Client: The target is an archaeal AAA family ATPase: MTGLIIVFEGLPGCGKSTIAREAVKRLENTVLMPEVSEMAASRGFEVADRASIGTETWFLTQYYTRGVEADRLRNEGKHVIMDRNYASSLAFGFANFVASSNPSLFMHFPSYIVNKAVGTLVKPDAYLFFRIPVEESMRRQDSREELKEELRTGSVDVLGNCERFYKAFFSILEPEVSLYEIDAARPMDAVLEEVMGVLETLLGSHLSPS
The starting minibinder is: EKKISPGSLLAFFAYMALYTDDFEDFKKFRKKAIKEYKDNGDEMPVDDAIDKFIEYAEDTDNDEILDVVEEIKKQ

Predicted structure:
């Protein structure tokens, strides 16, 4: 029996990474794929300019590689929690494109998908979307700025456009990919309790007892 | 011959719906494309997917969709 790929998405500062680390400790046969920016930091380099085409390309390439590995693990019968996937790259690319006149890979996204990513973007089984207000995202990011500048993204306009992307994206993906919205503006313990309930239901229904 | 993945297909239609602000038409296009994708055993050549998109674009008066079609054809 194959496993599930479950992707956590949300605005920066929504708390999804902390929840993912705690959730995987409580689940059997489940692997966590942490954020790409966290992976970059653990390898000793920082992403200098998130809005550049070069940076967008680097992130999308990492999400492709992670997708291939997640699919391999799923086919082995393991569950995978991905802390963001290519949906993040699309959301921030779109938001930066709309908010500025700066070049973005996503002004060429249809062409890029057809020529560079075709056969590569792995379909997850579900998204958990960690919803917080844009103002809360900004506030939580500001409290972390001096330690994790690579985690801070954009203005209120950029974050608002990320929300527009997520709404459109999930609206088109359903019912082919399940969506679970999590009210992440609550205390961490309450959020974790809800996430564990969703995850246990997903994994229990997929791994029906014999 | 390149084949389009189901994730790429869904992402393409989601992006186009947002880019053109035309969610209802692209939900219909997505539904048709997924049905054909599944009828073909979960495979669809890239050229067939491109042809389907161009066909859908010809059924709309949306200039932004037509601009994307021209960008794709330049490849």
């Amino acid at each position: 029996m194959t496993g599930l790929i479950i992707v956590f998405e949300g605005l920066p500062g929504c708390g999804k990474s902390t929840i993912a680390r705690e959730a995987v400790k409580r689940l059997e046969n489940t692997v966590l794929m942490p954020e790409v920016s966290e992976m970059a930091a653990s390898r000793g380099f920082e992403v200098a300019d998130r809005a550049s085409i070069g940076t967008e390309t680097w992130f999308l390439t990492q999400y492709y590689t992670r997708g291939v590995e997640a699919d391999r693990l799923r086919n082995e019968g393991k569950h995978v929690i991905m802390d963001r996937n290519y949906a993040s790259s699309l959301a921030f690319g779109f938001a930066n494109f709309v908010a500025s006149s700066n070049p973005s890979l996503f002004m060429h996204f249809p062409s890029y998908i057809v020529n560079k990513a075709v056969g590569t973007l792995v379909k997850p089984d579900a998204y958990l979307f960690f919803r917080i207000p844009v103002e809360e995202s900004m506030r939580r990011q500001d409290s972390r700025e001096e330690l994790k500048e690579e985690l801070r993204t954009g203005s209120v306009d950029v974050l608002g456009n990320c929300e527009r992307f997520y709404k459109a994206f999930f609206s088109i993906l359903e019912p082919e990919v399940s969506l679970y919205e999590i009210d992440a503006a609550r205390p961490m313990d309450a959020v974790l309790e809800e996430v564990m309930g969703v995850l246990e239901t997903l994994l229990g229904s997929h791994l029906s007892p014999s | 011959e390149k084949k389009i993945s189901p994730g790429s297909l869904l992402a393409f239609f989601a992006y186009m719906a947002l880019y053109t602000d035309d969610f209802e038409d692209f939900k219909k296009f997505r539904k048709k494309a997924i049905k054909e994708y599944k009828d073909n055993g979960d495979e669809m050549p890239v050229d067939d997917a491109i042809d389907k998109f161009i066909e859908y674009a010809e059924d709309t008066d949306n200039d932004e969709i037509l601009d994307v079609v021209e960008e794709i054809k330049k490849q």

Consultant: Every structure and effect on binding here comes from computation, not experiment.

Client: The first mutant changes the binder's Y to M at position 15 and E to R at position 71. Y15 hydrogen-bonds to the backbone of target F106 and lies against F109 and P110; E71 has no lasting contact. Would this compromise the binder's hold?

Consultant: Yes, the predicted hold weakens. No reliable pose emerges to show why, and the starting design stays.

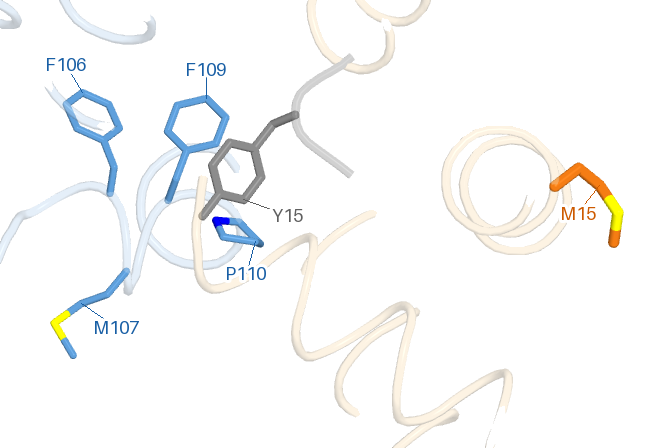
Y to M at position 15, overlaid on the earlier pose, with the old side chain gray, the new orange, and target F106, F109 and P110 blue. These views use one predicted model apiece and draw its polar contacts as dashes; the text goes by what most predictions agree on, which may be fewer bonds.

Client: Any binding penalty from G to W at position 7 with R to K at position 30? G7 grazes target Y86, L121 and K123, while R30 hydrogen-bonds to the backbone of target I172 and E174.

Consultant: Yes, a predicted penalty, with uncertain placement. Tryptophan may not fit where glycine sits, though neither mutation is tested alone.

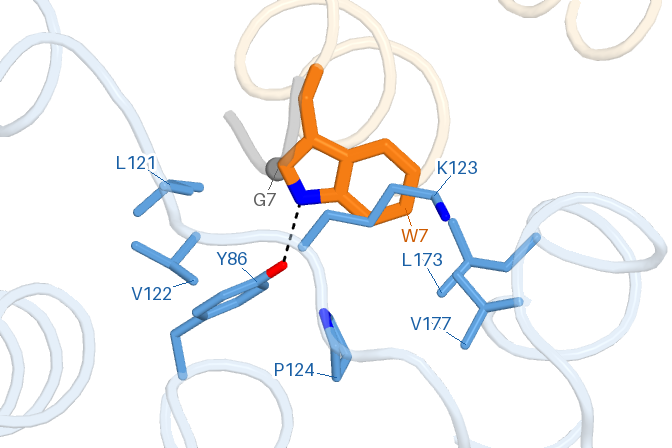
G to W at position 7, near target Y86, L121 and K123.

Client: Say we combine G to W at position 7, S to M at position 8 and F to T at position 13. S8 rests against target L121, and F13 brushes target I172. Gain, loss, or no real change?

Consultant: A predicted loss, without a dependable pose. Two larger neighbors could crowd the target loop around L121.

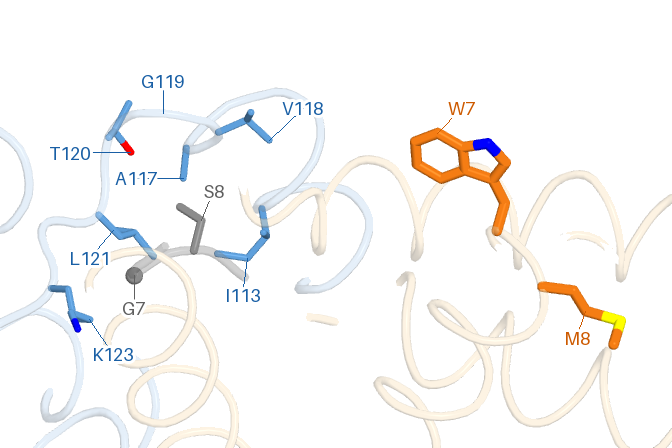
S to M at position 8 and G to W at position 7, overlaid near target V118, L121 and K123.

Client: Take Y to M at position 15, beside target F106, with D to E at position 39, which has no stable target contact. Does this mutant retain less affinity than the start?

Consultant: No, it is predicted to hold far more, and becomes the best design so far. M15 nestles among target L90, F106, F109 and F165, suggesting that a flexible, nonpolar chain suits this hydrophobic patch. Binder S5 and S8 gain hydrogen bonds to the backbone of target V118, while binder L18 and I50 lose touch with target A168 and V114, respectively. E39 stays off the interface, so the contacts don't explain why the first mutant, also carrying M15, fares so differently.

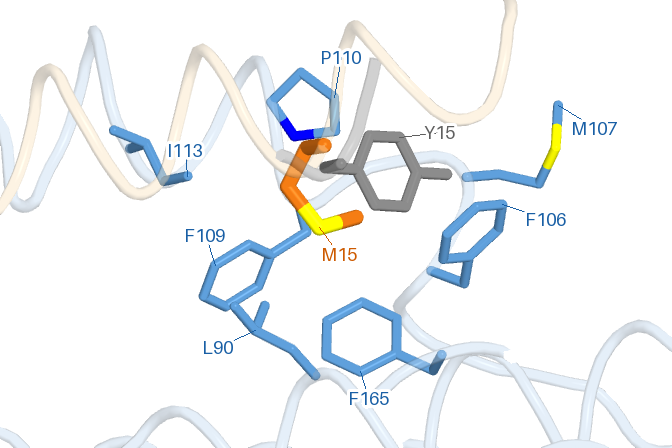
Y to M at position 15, among target L90, F106, F109 and F165.

Client: Carrying M15 and E39 forward, how does G to W at position 7, with A to V at position 11 and F to I at position 12, stack up? G7 and A11 skim target Y86 and L121; F12 covers target P110 and V114.

Consultant: Far behind on predicted binding, with no clear pose. Crowding near target L121 is again plausible.

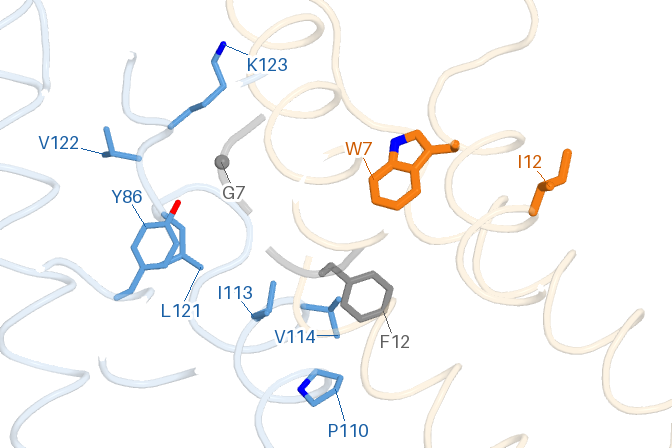
F to I at position 12 and G to W at position 7, overlaid near target P110, V114 and L121.

Client: Tell me whether F to L at position 13 with V to T at position 68 gains or loses affinity. F13 lightly touches target I172, and V68 meets target P110.

Consultant: It loses much of its predicted affinity. The placement is unresolved, but threonine's hydroxyl may suit the nonpolar proline ring poorly.

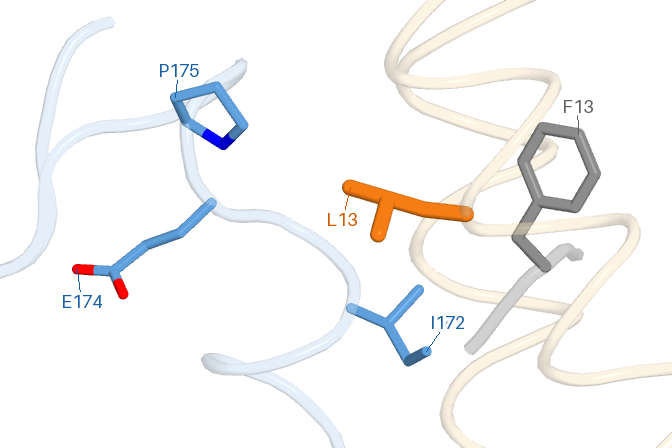
F to L at position 13, overlaid near target I172, E174 and P175.

Client: Would A to G at position 14 with F to L at position 23 compromise the hold? A14 sits against target F169 and I172, and F23 against target A168, S171 and I172.

Consultant: Yes, severely, in a prediction that finds no settled pose. Glycine may loosen the first helix, and leucine may cover less surface.

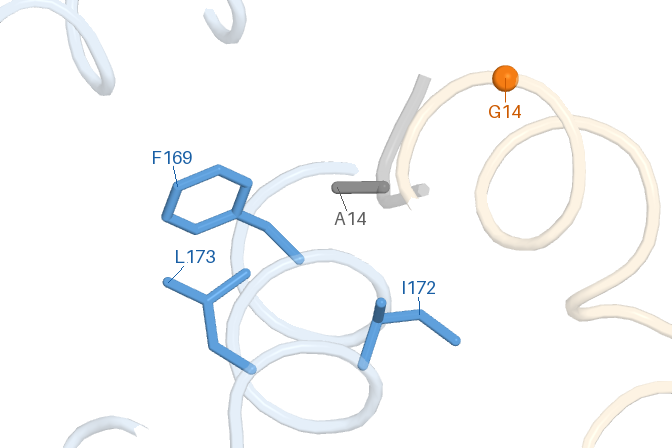
A to G at position 14, overlaid near target F169, I172 and L173.

Client: Any penalty from S to W at position 5, M to F at position 15 and Y to V at position 19? S5 hydrogen-bonds to the backbone of target V118 and L121, M15 fills the hydrophobic patch, and Y19 touches target F106.

Consultant: Yes, a large computed penalty. The pose is doubtful, but losing serine's hydroxyl could weaken the grip on that loop.

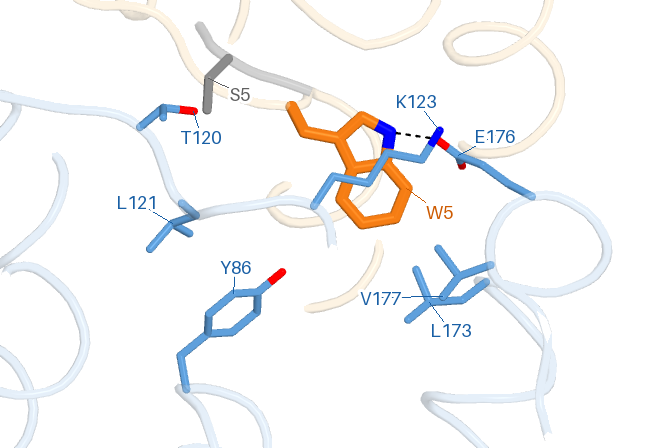
S to W at position 5, near target Y86, L121 and K123.

Client: Say we introduce L to F at position 10, A to I at position 14 and V to N at position 68. L10 contacts target K123, L173 and E176; the others meet target F169, I172 and P110. Gain, loss, or neither?

Consultant: A large predicted loss, with no trustworthy pose. Added bulk might push the first helix away from the target.

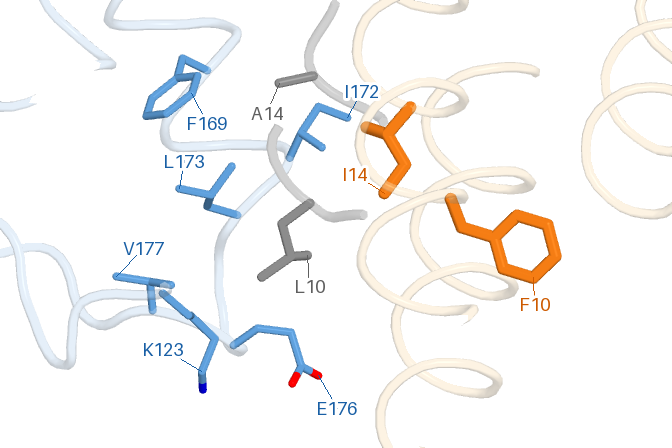
L to F at position 10 and A to I at position 14, overlaid near target K123, F169 and L173.

Client: Consider F to S at position 12, A to V at position 14 and F to L at position 23, whose target partners include P110, F169 and A168, respectively. Does this mutant retain less affinity?

Consultant: Yes, far less is expected. Its placement is unclear, but removing two aromatic rings probably sacrifices hydrophobic packing.

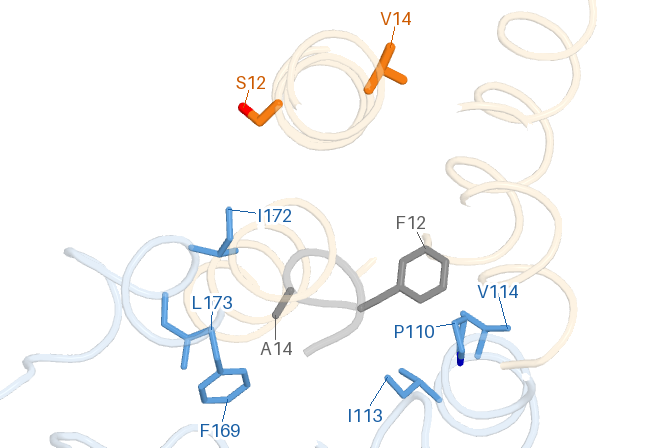
F to S at position 12 and A to V at position 14, overlaid near target P110, V114 and F169.

Client: How does S to A at position 8 with Y to F at position 19 compare with the best design so far? S8 hydrogen-bonds to the backbone of target A117, V118 and L121; Y19 leans on target F106.

Consultant: Far behind in modelled binding, without a reliable pose. Each mutation removes just a hydroxyl, and serine's may matter more, given its backbone bonds.

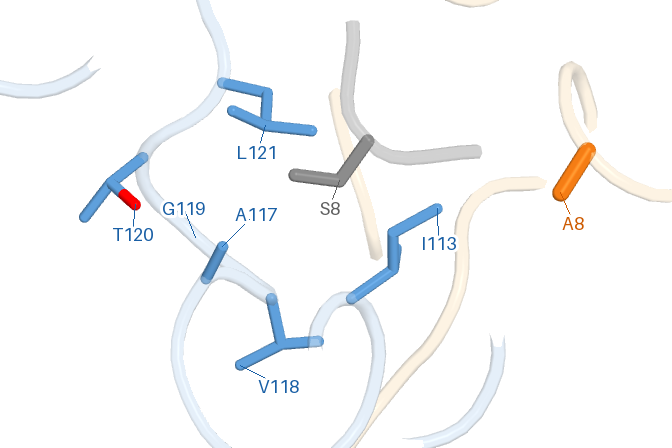
S to A at position 8, overlaid near target A117, V118 and L121.

Client: Tell me whether affinity rises or falls with A to L at position 17, F to W at position 26 and I to A at position 72. A17 and F26 touch target I172; I72 spans target P110, S111 and V114.

Consultant: Predicted affinity falls sharply, and the pose is uncertain. The mutant may overfill the space around target I172 while leaving a gap near V114.

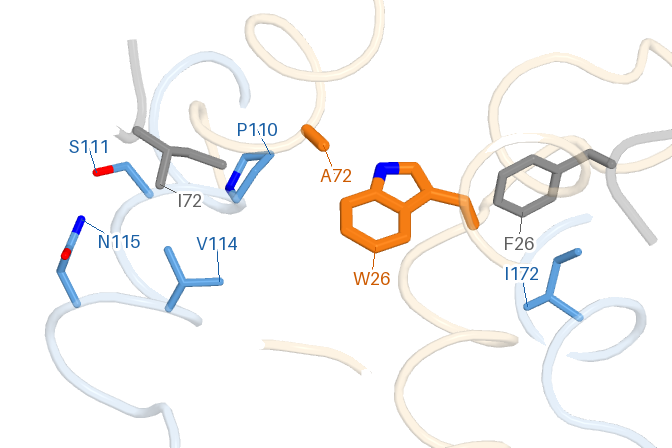
I to A at position 72 and F to W at position 26, overlaid near target P110, V114 and I172.

Client: Would K to M at position 2, S to Q at position 8 and A to F at position 14 compromise the hold? K2 and S8 contact target V118, and A14 faces target F169 and I172.

Consultant: Yes, the predicted hold weakens greatly. No pose is convincing, but positions 8 and 14 may lack room for long side chains.

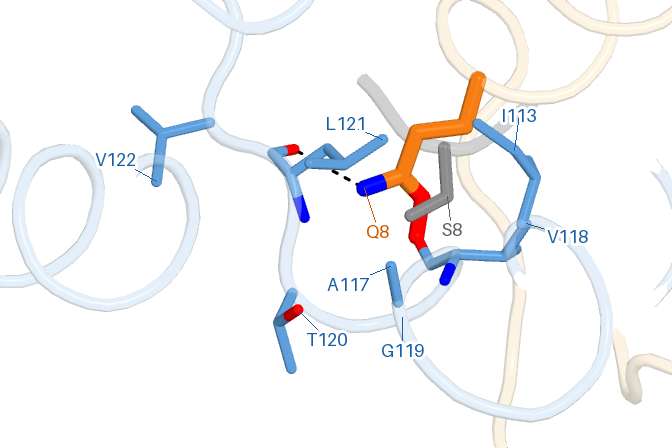
S to Q at position 8, near target A117, V118 and L121.

Client: Any penalty from I to R at position 4, A to L at position 17 and K to R at position 27? I4 rests on target V118, A17 on target I172, and K27 hydrogen-bonds to target S171.

Consultant: Yes, a heavy predicted penalty, with unresolved placement. Charge beside nonpolar V118 or crowding at I172 on the target could contribute.

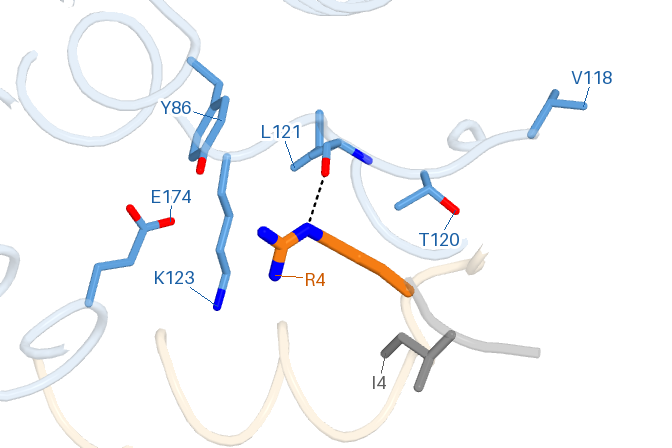
I to R at position 4, with target V118, L121 and K123.

Client: Say we make A to G at position 11 and I to L at position 72. A11 grazes target Y86, I113 and L121; I72 meets target P110, S111 and V114. Gain, loss, or no real change?

Consultant: A large computed loss, with no firm pose. Glycine may destabilize the helix, or leucine's different branching may fit poorly.

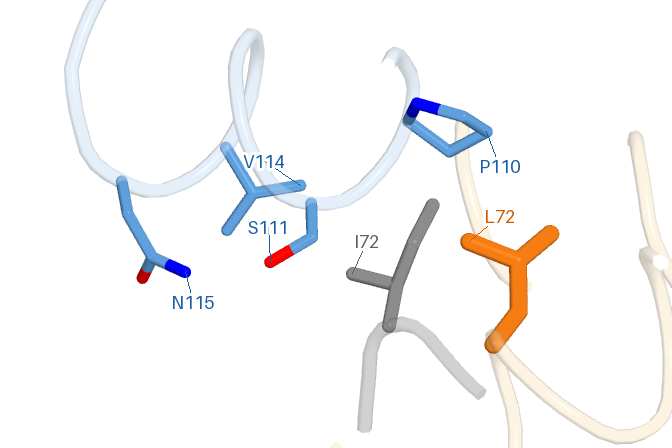
I to L at position 72, near target P110, S111 and V114.

Client: Take L to P at position 18, R to K at position 30 and I to V at position 72. L18 touches target F94, F106 and F165, R30 bonds to the backbone of target I172 and E174, and I72 covers target P110, S111 and V114. Does this mutant retain less affinity?

Consultant: No, it is predicted to hold far more, so all three mutations stay. K30 keeps the backbone bonds and adds a salt bridge to target E176. P18 retains target F94 and F165, V72 keeps isoleucine's partners, and binder M15 now reaches target I113. The charge pairing and extra packing may help, but no mutation is isolated. Proline usually strains helices, and the contacts don't explain its tolerance here.

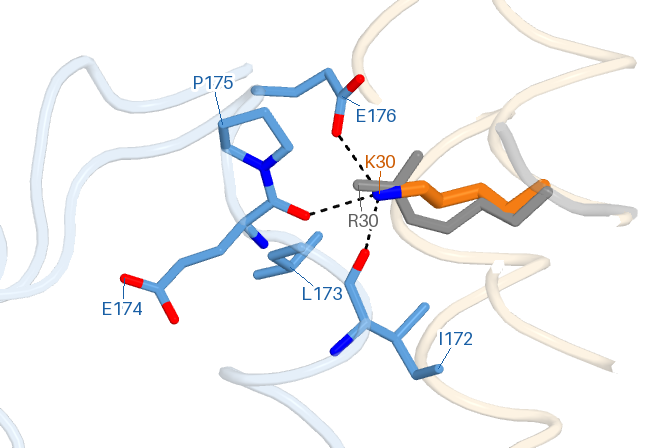
R to K at position 30, near target I172, E174 and E176.

Client: Which design is best overall?

Consultant: That one, with M15, P18, K30, E39 and V72. It has a confidently modelled interface and far better predicted binding than the start: EKKISPGSLLAFFAMMAPYTDDFEDFKKFKKKAIKEYKENGDEMPVDDAIDKFIEYAEDTDNDEILDVVEEVKKQ

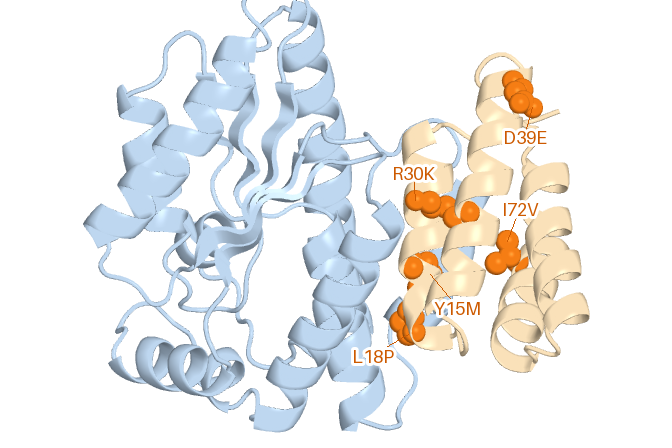
The final complex, target pale blue and binder pale orange, with side chains that differ from the start as orange spheres.

Client: What does this target want from a binder?

Consultant: The predictions favor a hydrophobic center with polar anchors at its edges. Flexible M15 fills the target patch around L90, F106 and F109, flanked by binder P18 and Y19. Nonpolar F12, V68 and V72 cover target P110, while aromatic F23 and F26 enclose target I172. At one edge, small serines at binder positions 5 and 8 bond to the backbone around target V118; at the other, positive K30 pairs with target E176.

They disfavor bulk at binder positions 7, 8, 14 and 17, glycine at 11 or 14, and polar residues at 12 or 68. Because every mutant combines mutations, these preferences remain inferences.